Researcher: The target is an ArsR family transcriptional regulator from Anaerolinea, possibly a single domain of it, and the starting design is a 67-residue minibinder.

Target: MRTKKVKEESIFETQAGVFKLLAHPARLKILALLREGEECVCHMEAMLGYRQAYLSQQLALLREAGVLEMRREGWNVYYRVARPEVYAIIDAAHSVGGSLDDLRRWEEKKKTCECPKCCRARGETPSGEETPLTLAE

Starting binder: HIELIKELFKKYSPEEVFEILAEKAEDIIDEFAKENKLSKYQKSQIADMAFLYIYDILEYFKKELEQ

A model of the two together, with the target as the first chain:
Amino acid sequence: MRTKKVKEESIFETQAGVFKLLAHPARLKILALLREGEECVCHMEAMLGYRQAYLSQQLALLREAGVLEMRREGWNVYYRVARPEVYAIIDAAHSVGGSLDDLRRWEEKKKTCECPKCCRARGETPSGEETPLTLAE
Amino acid sequence: HIELIKELFKKYSPEEVFEILAEKAEDIIDEFAKENKLSKYQKSQIADMAFLYIYDILEYFKKELEQ
């Protein structure tokens, strides 16, 4: 019985851990960027302006918690939300204490990014994937 | 090795230990990127993987120290 039963403090510590995970502005910004789909760290760095080491540490925290998962494709690493249920919590927080106008203003401020996705959107060849001129010409 | 990382945790916070190791990894990656003419994107991807490994290693040792 005791070994099969989750201790009462373990239940509430687990719940508190979820709130602690989300009670961090940098992690909330990361989740906001990932709402529309997976992104690479380079794109998130360009959008958020954090040092990459700091950003990578926050991503690792979210991955360790099971909220994010990563996908590798060659040298490319992409992050995506594994537990979209967190957005229900985040949205409820906006409804209680936030301003949707402030969030919209934040989202409208964008920066250029040199990741393959952004380069292709601009009609450019991603850096480091260019065809060797001596061969193609 | 293990004892070196344990000594770092005695002197520094987990965030500081990560920063110390991340800074050294950045130096190595910067040099590697110059030598191989990597794009900003390629360098960023390599650095992200390095920081992830540092994070995972430090989490492992944090759990060992709790025992």

Where does the binder sit?

Modeller: Its second and third helices lie against the target's Q52 to R63 helix, with target R51, C42 and the W75 to Y79 stretch nearby. All structures and binding effects here are computed estimates that would need experiments to confirm. Each variant is compared with the template, meaning the best design so far.

Researcher: Take Q42->R, A47->K and D48->S, in the binder's third helix. Q42 and A47 graze the target, while D48 packs against target V41 and hydrogen-bonds to S56 and Y79.

Modeller: Predicted affinity decreases. R42 reaches target W75 and S48 bonds to Q52, but the bonds to S56 and Y79 go. No single edit can be blamed.

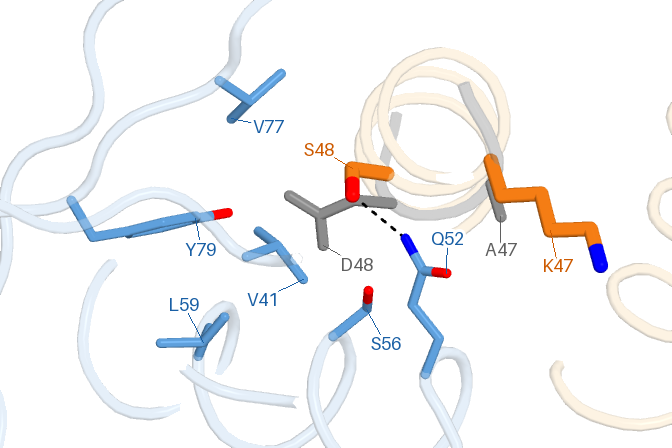
D48->S and A47->K near target V41, Q52, S56 and Y79, with old side chains gray, new ones orange and target residues blue. Only one of the repeated predictions is pictured each time, with dashes for its possible hydrogen bonds; only those that persist from model to model count as bonds in the text.

Researcher: What about F18->Y with D48->R? F18, in the second helix, rests on target A53 and Q57, and D48 bonds to S56 and Y79.

Modeller: There is a large decrease in predicted affinity, and no reliable binding pose emerges. Arginine may be too long for aspartate's niche, though the added hydroxyl at 18 could also matter.

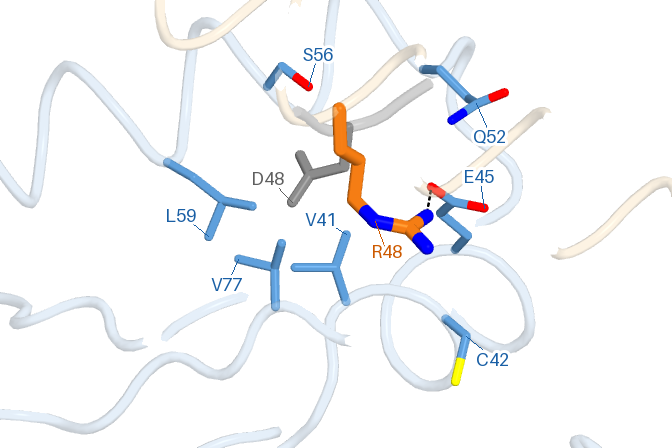
D48->R with target V41, Q52, S56 and V77.

Researcher: Next are H1->G and Y55->E. H1 has no lasting contact, and Y55 lies on target A60, L61 and E64.

Modeller: The pair decreases predicted affinity. E55 touches target Q57 and A60 but sits near the like-charged E64, so repulsion in this arrangement is a possible cause.

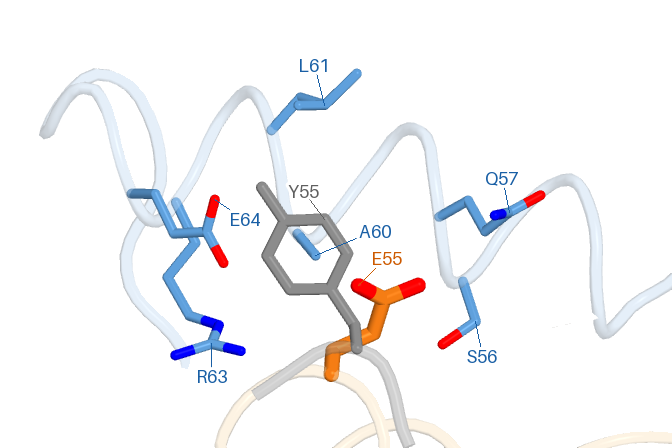
Y55->E with target Q57, A60, L61 and E64.

Researcher: And E19->L, Q42->R and Y53->E? E19 forms a salt bridge with target R51, while Q42 and Y53 only brush G128 and R72.

Modeller: Predicted affinity increases, and this becomes the template. L19 packs against target A53 and Q57, R42 meets L133, and E53 has no steady partner. Binder A22 also settles onto target A53. Better nonpolar packing along the second helix is plausible, but the edits share the credit.

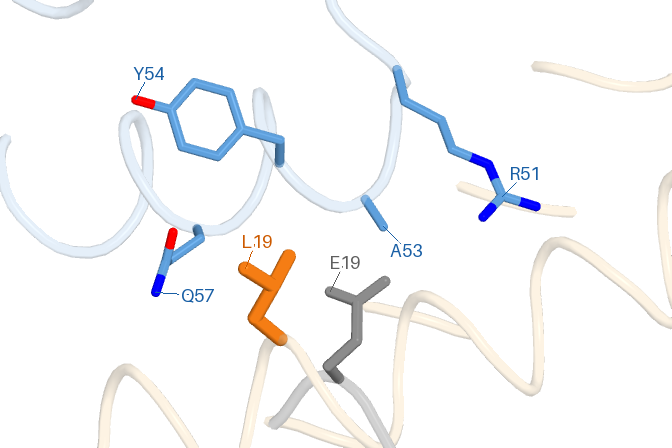
E19->L with target R51, A53, Y54 and Q57.

Researcher: Suppose R42->M follows, replacing the arginine that lies on target L133.

Modeller: That decreases predicted affinity. Methionine finds no regular partner, and the binder loses its backbone bonds to target E114 and the salt bridge from D30 to target R51. Arginine's reach or charge may help seat the binder.

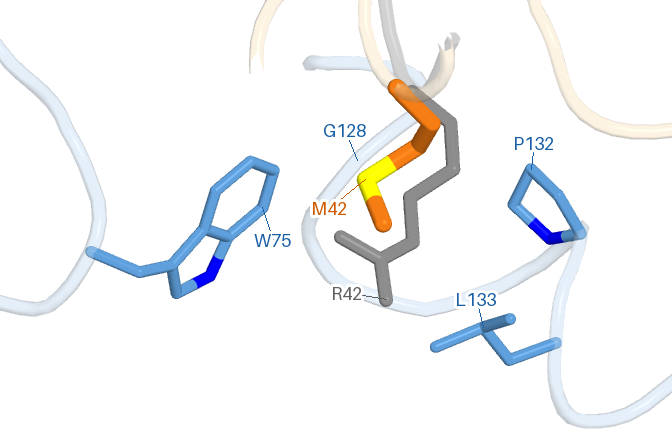
R42->M with target W75, G128 and L133.

Researcher: How about E16->Q and E23->A? E16 skims target Q57, and E23 skims R51 and A53.

Modeller: Predicted affinity decreases sharply. Neither replacement keeps a contact, and binder F18, L19 and A22 each lose some packing. Removing negative charge near target R51 may unsettle the helix, although such light contacts hardly explain so large an effect.

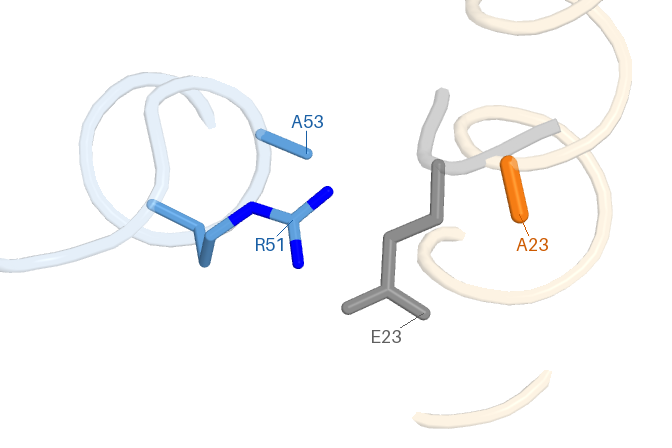
E23->A with target R51 and A53.

Researcher: What does A47->K do alone? The alanine just reaches target Q52.

Modeller: Predicted affinity is essentially unchanged, so the template stays. Lysine packs against target Q52 while the binder's contacts with E114 slip away, perhaps an even trade.

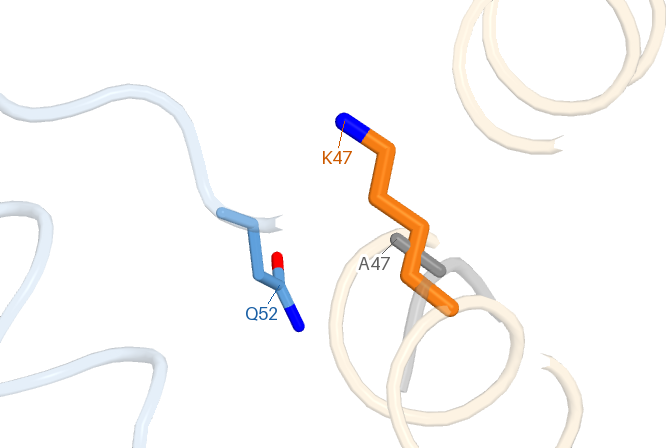
A47->K with target Q52.

Researcher: Then D27->W, in the second helix, where the aspartate pairs with target R51?

Modeller: The decrease in predicted affinity is large. Tryptophan gives up the salt bridge and finds nothing to pack against. This lone edit suggests that the position needs a charge partner for the arginine, which hydrophobic bulk cannot replace.

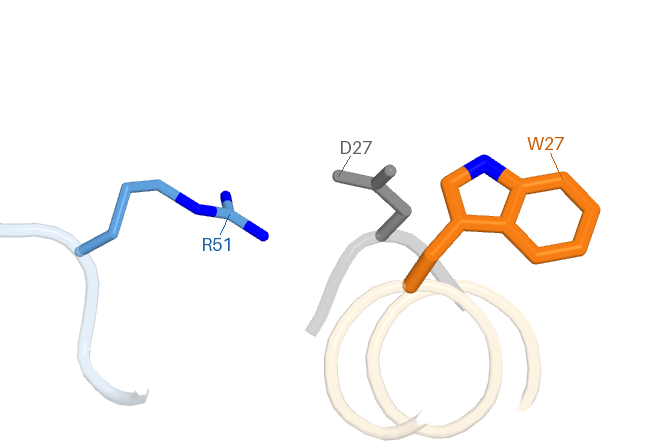
D27->W with target R51.

Researcher: Consider F18->L and K40->I. F18 now covers target S56 and Q57, and the backbone of K40 bonds to E114.

Modeller: Together they decrease predicted affinity. L18 retains only target Q57, I40 lacks the backbone bond, and binder R42 leaves L133. Leucine probably covers less surface than the ring, but either edit could be responsible.

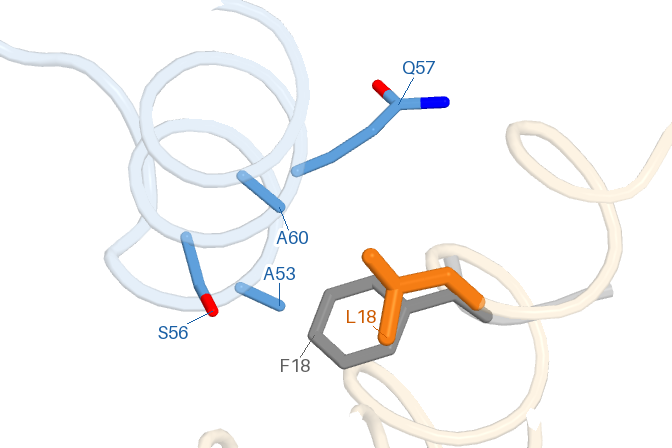
F18->L with target A53, S56 and Q57.

Researcher: What of E26->R, L38->V and R42->N? E26 pairs with target R51 and bonds to the backbone of Q52 and A53. L38 brushes target L133, and R42 lies against it.

Modeller: Predicted affinity decreases. R26 puts positive charge beside target R51 and cannot accept hydrogen bonds from the backbone as glutamate can. That is a likely cost, though V38 and N42 also lose touch with L133.

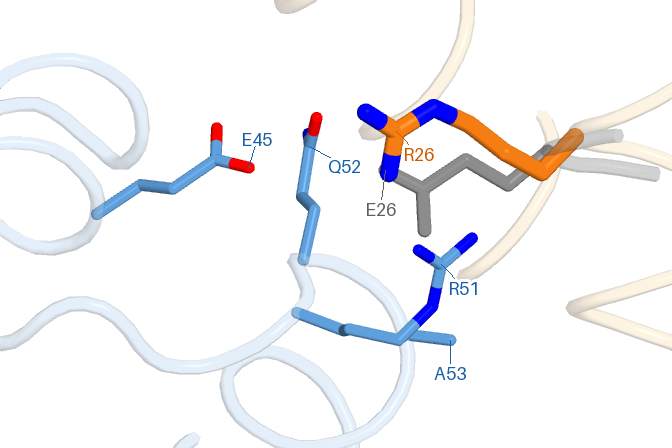
E26->R with target E45, R51, Q52 and A53.

Researcher: Now D48->S by itself. In this template, the aspartate sits against target V41 and V77.

Modeller: It increases predicted affinity and is carried forward. Serine hydrogen-bonds to target Q52 and still touches V77. A small neutral side chain probably suits these valines better than a charge lacking hydrogen-bond partners. The earlier loss with this edit involved different companions and a template where D48 had such partners.

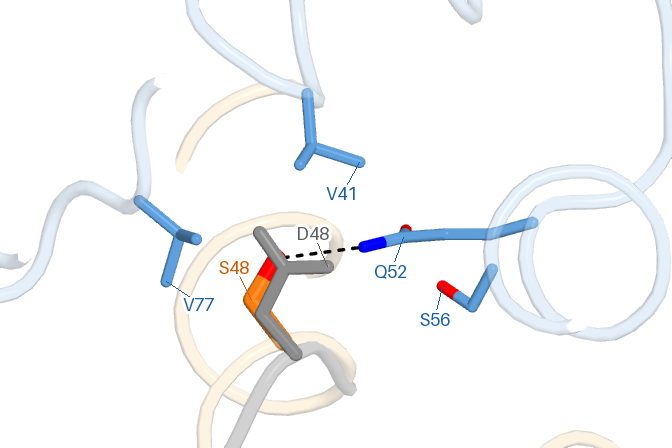
D48->S with target V41, Q52, S56 and V77.

Researcher: Take L19->Y, A22->S and F51->W. All three old residues touch target A53, with L19 also on Y54 and Q57, and F51 on Q52 and S56.

Modeller: Predicted affinity decreases greatly, leaving no dependable pose. Larger rings and a new hydroxyl may overcrowd the close packing around target A53, but their effects cannot be separated.

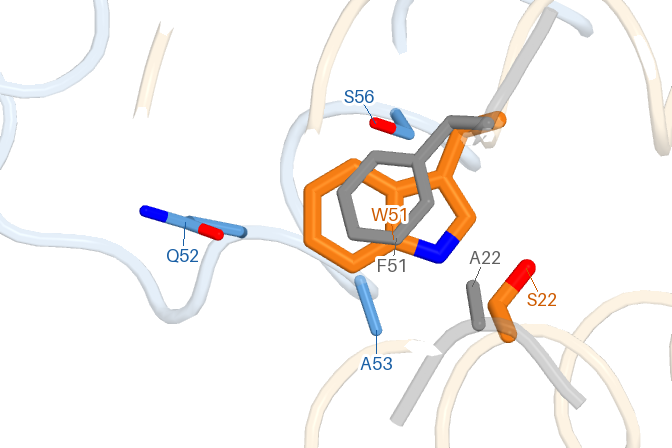
F51->W and A22->S with target Q52, A53 and S56.

Researcher: And E16->G, D30->Y and F32->L? E16 grazes target Q57, D30 makes a salt bridge with R51, and F32 has no steady contact.

Modeller: These bring a steep decrease in predicted affinity. Y30 loses the salt bridge, and binder S48 loses its bond to target Q52. Glycine may also weaken the helix, and L32 could alter the binder's own packing.

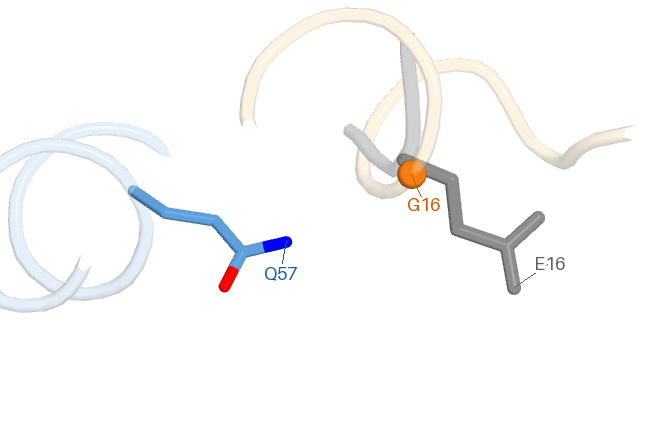
E16->G with target Q57.

Researcher: What happens with E26->D, S44->D and A47->L? E26 holds target R51 and the neighboring backbone, S44 touches C42 and bonds to Q52, and A47 skims Q52.

Modeller: Predicted affinity decreases heavily, and the binder has no convincing placement. All three edits surround target Q52. Shorter reach at 26 could disrupt the bonding there, as could a new negative charge at 44 near target E45.

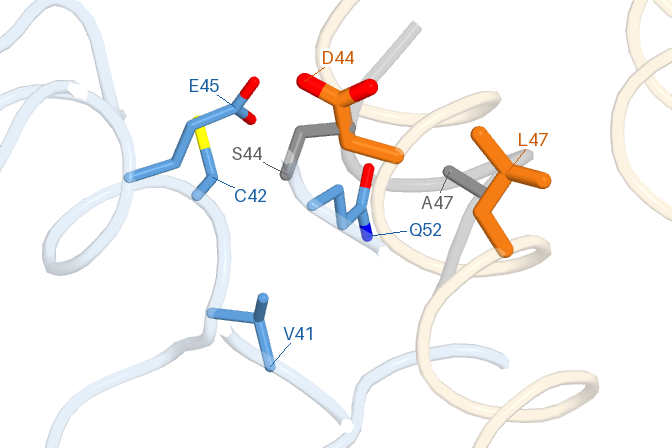
S44->D and A47->L with target V41, C42, E45 and Q52.

Researcher: Next, E15->S with Y55->E. E15 touches target L61 and has a backbone bond to Q57. Y55 lies on A60 and R63 and bonds to E64.

Modeller: Predicted affinity increases, making this the template. S15 adds a side-chain bond to target Q57, and E55 forms a salt bridge with R63. Earlier, E55 sat near target E64 without that bridge, so its value may depend on the surrounding design. Neither edit is isolated.

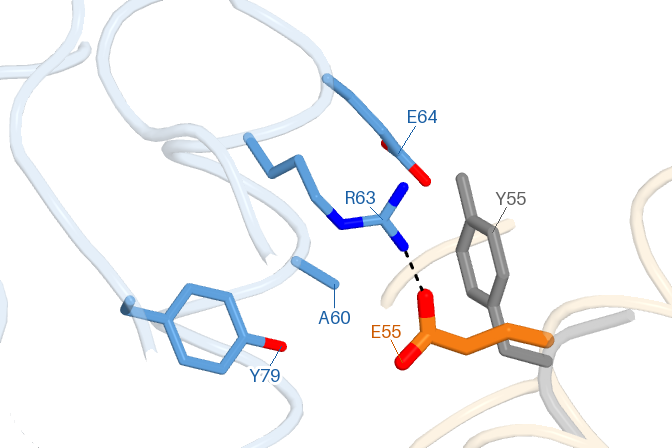
Y55->E with target A60, R63 and E64.

Researcher: Suppose S15->E, L19->K and E55->Y. S15 bonds to target Q57, L19 covers A53, Y54 and Q57, and E55 pairs with R63.

Modeller: A large decrease in predicted affinity follows, with no credible pose. Two edits simply restore the previous template, which had a clear pose, so L19->K is the likely culprit. It puts positive charge on a packing surface near target R51.

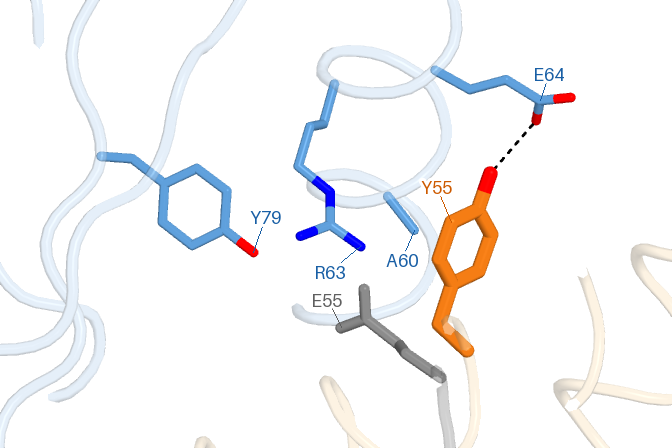
E55->Y with target A60, R63 and E64.

Researcher: What about F32->Y, at a second-helix position with no regular target contact?

Modeller: Predicted affinity holds about level, and the template is kept. Tyrosine also stays clear of the target, and the binder seems to accommodate its hydroxyl.

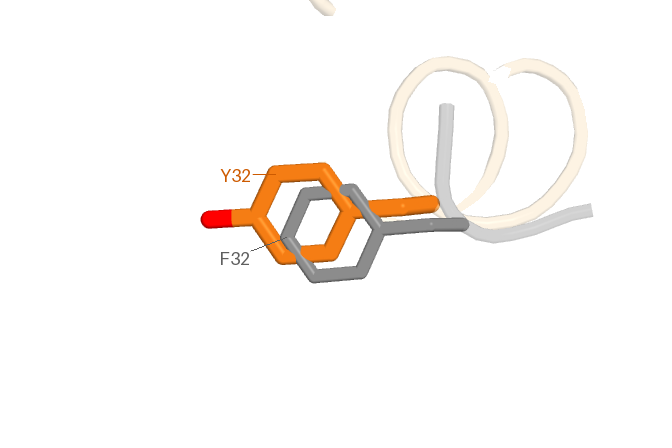
F32->Y, with no target residue near enough to draw.

Researcher: And E59->K, in the third helix? That glutamate has no steady target partner.

Modeller: There is little change in predicted affinity, so it is not adopted. K59 comes near the like-charged target R63, and binder Y41 loses touch with E114, but neither appears to cost much.

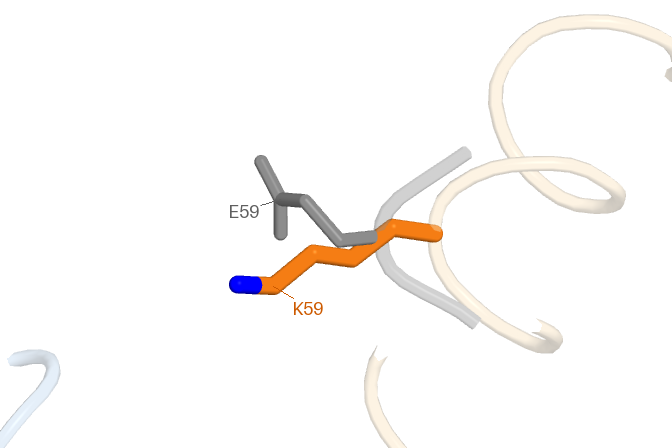
E59->K, with no target residue in drawing range.

Researcher: Consider E16->K, L19->Y and E26->D. E16 brushes target Q57, L19 covers A53, Y54 and Q57, and E26 pairs with R51 and bonds to the Q52 and A53 backbone.

Modeller: Predicted affinity decreases substantially. K16 and Y19 keep their predecessors' partners. D26 still pairs with target R51 but misses the Q52 backbone, and binder S44 loses a bond to Q52. Aspartate may be too short, though the other edits could contribute.

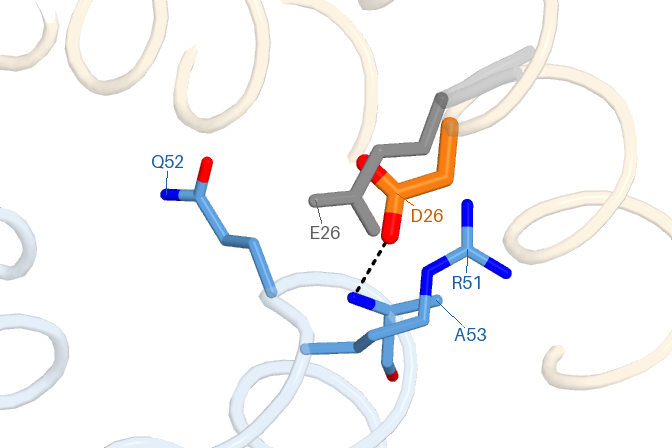
E26->D with target R51, Q52 and A53.

Researcher: Which design comes out best overall?

Modeller: The template carrying E15->S, E19->L, Q42->R, D48->S, Y53->E and Y55->E. Its predicted affinity is far above the starting design's, and its interface is modelled with confidence.

Final binder: HIELIKELFKKYSPSEVFLILAEKAEDIIDEFAKENKLSKYRKSQIASMAFLEIEDILEYFKKELEQ

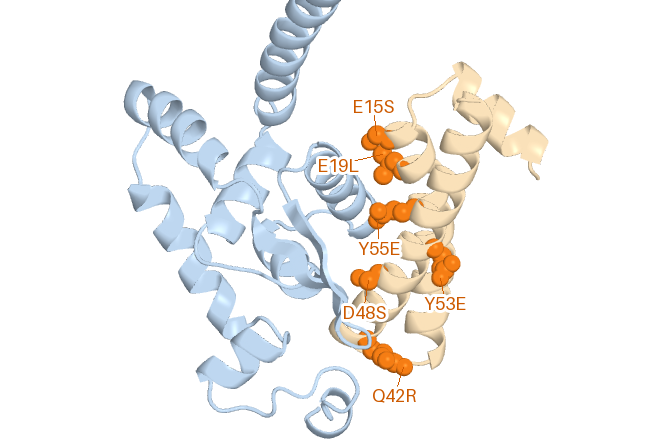
The final complex, with the target pale blue, the binder pale orange and side chains that differ from the start as orange spheres.

Researcher: So what does this target want from a binder?

Modeller: The predictions favor acidic side chains around target R51, at binder positions 26, 27 and 30. The evidence is cleanest for D27, while glutamate at 26 also reaches the Q52 and A53 backbone. Beside them, they favor closely fitted nonpolar packing from binder F18, L19, A22 and F51 over target A53 to Q57.

On the third helix, small polar S44 and S48 suit target Q52. Binder Y41, Q45 and M49 contact the target around C42, R72, W75 and N76, though no variant tests them. Arginine is preferred to methionine at 42, despite lacking a steady contact in the final model. S15 and E55 are favored as a pair, engaging target Q57 and R63.

The predictions argue against removing acids near target R51 or placing lysine at 19. More tentatively, since the edits came in groups, avoid replacing E16, shortening E26, enlarging the residues around target A53 or putting arginine at 48.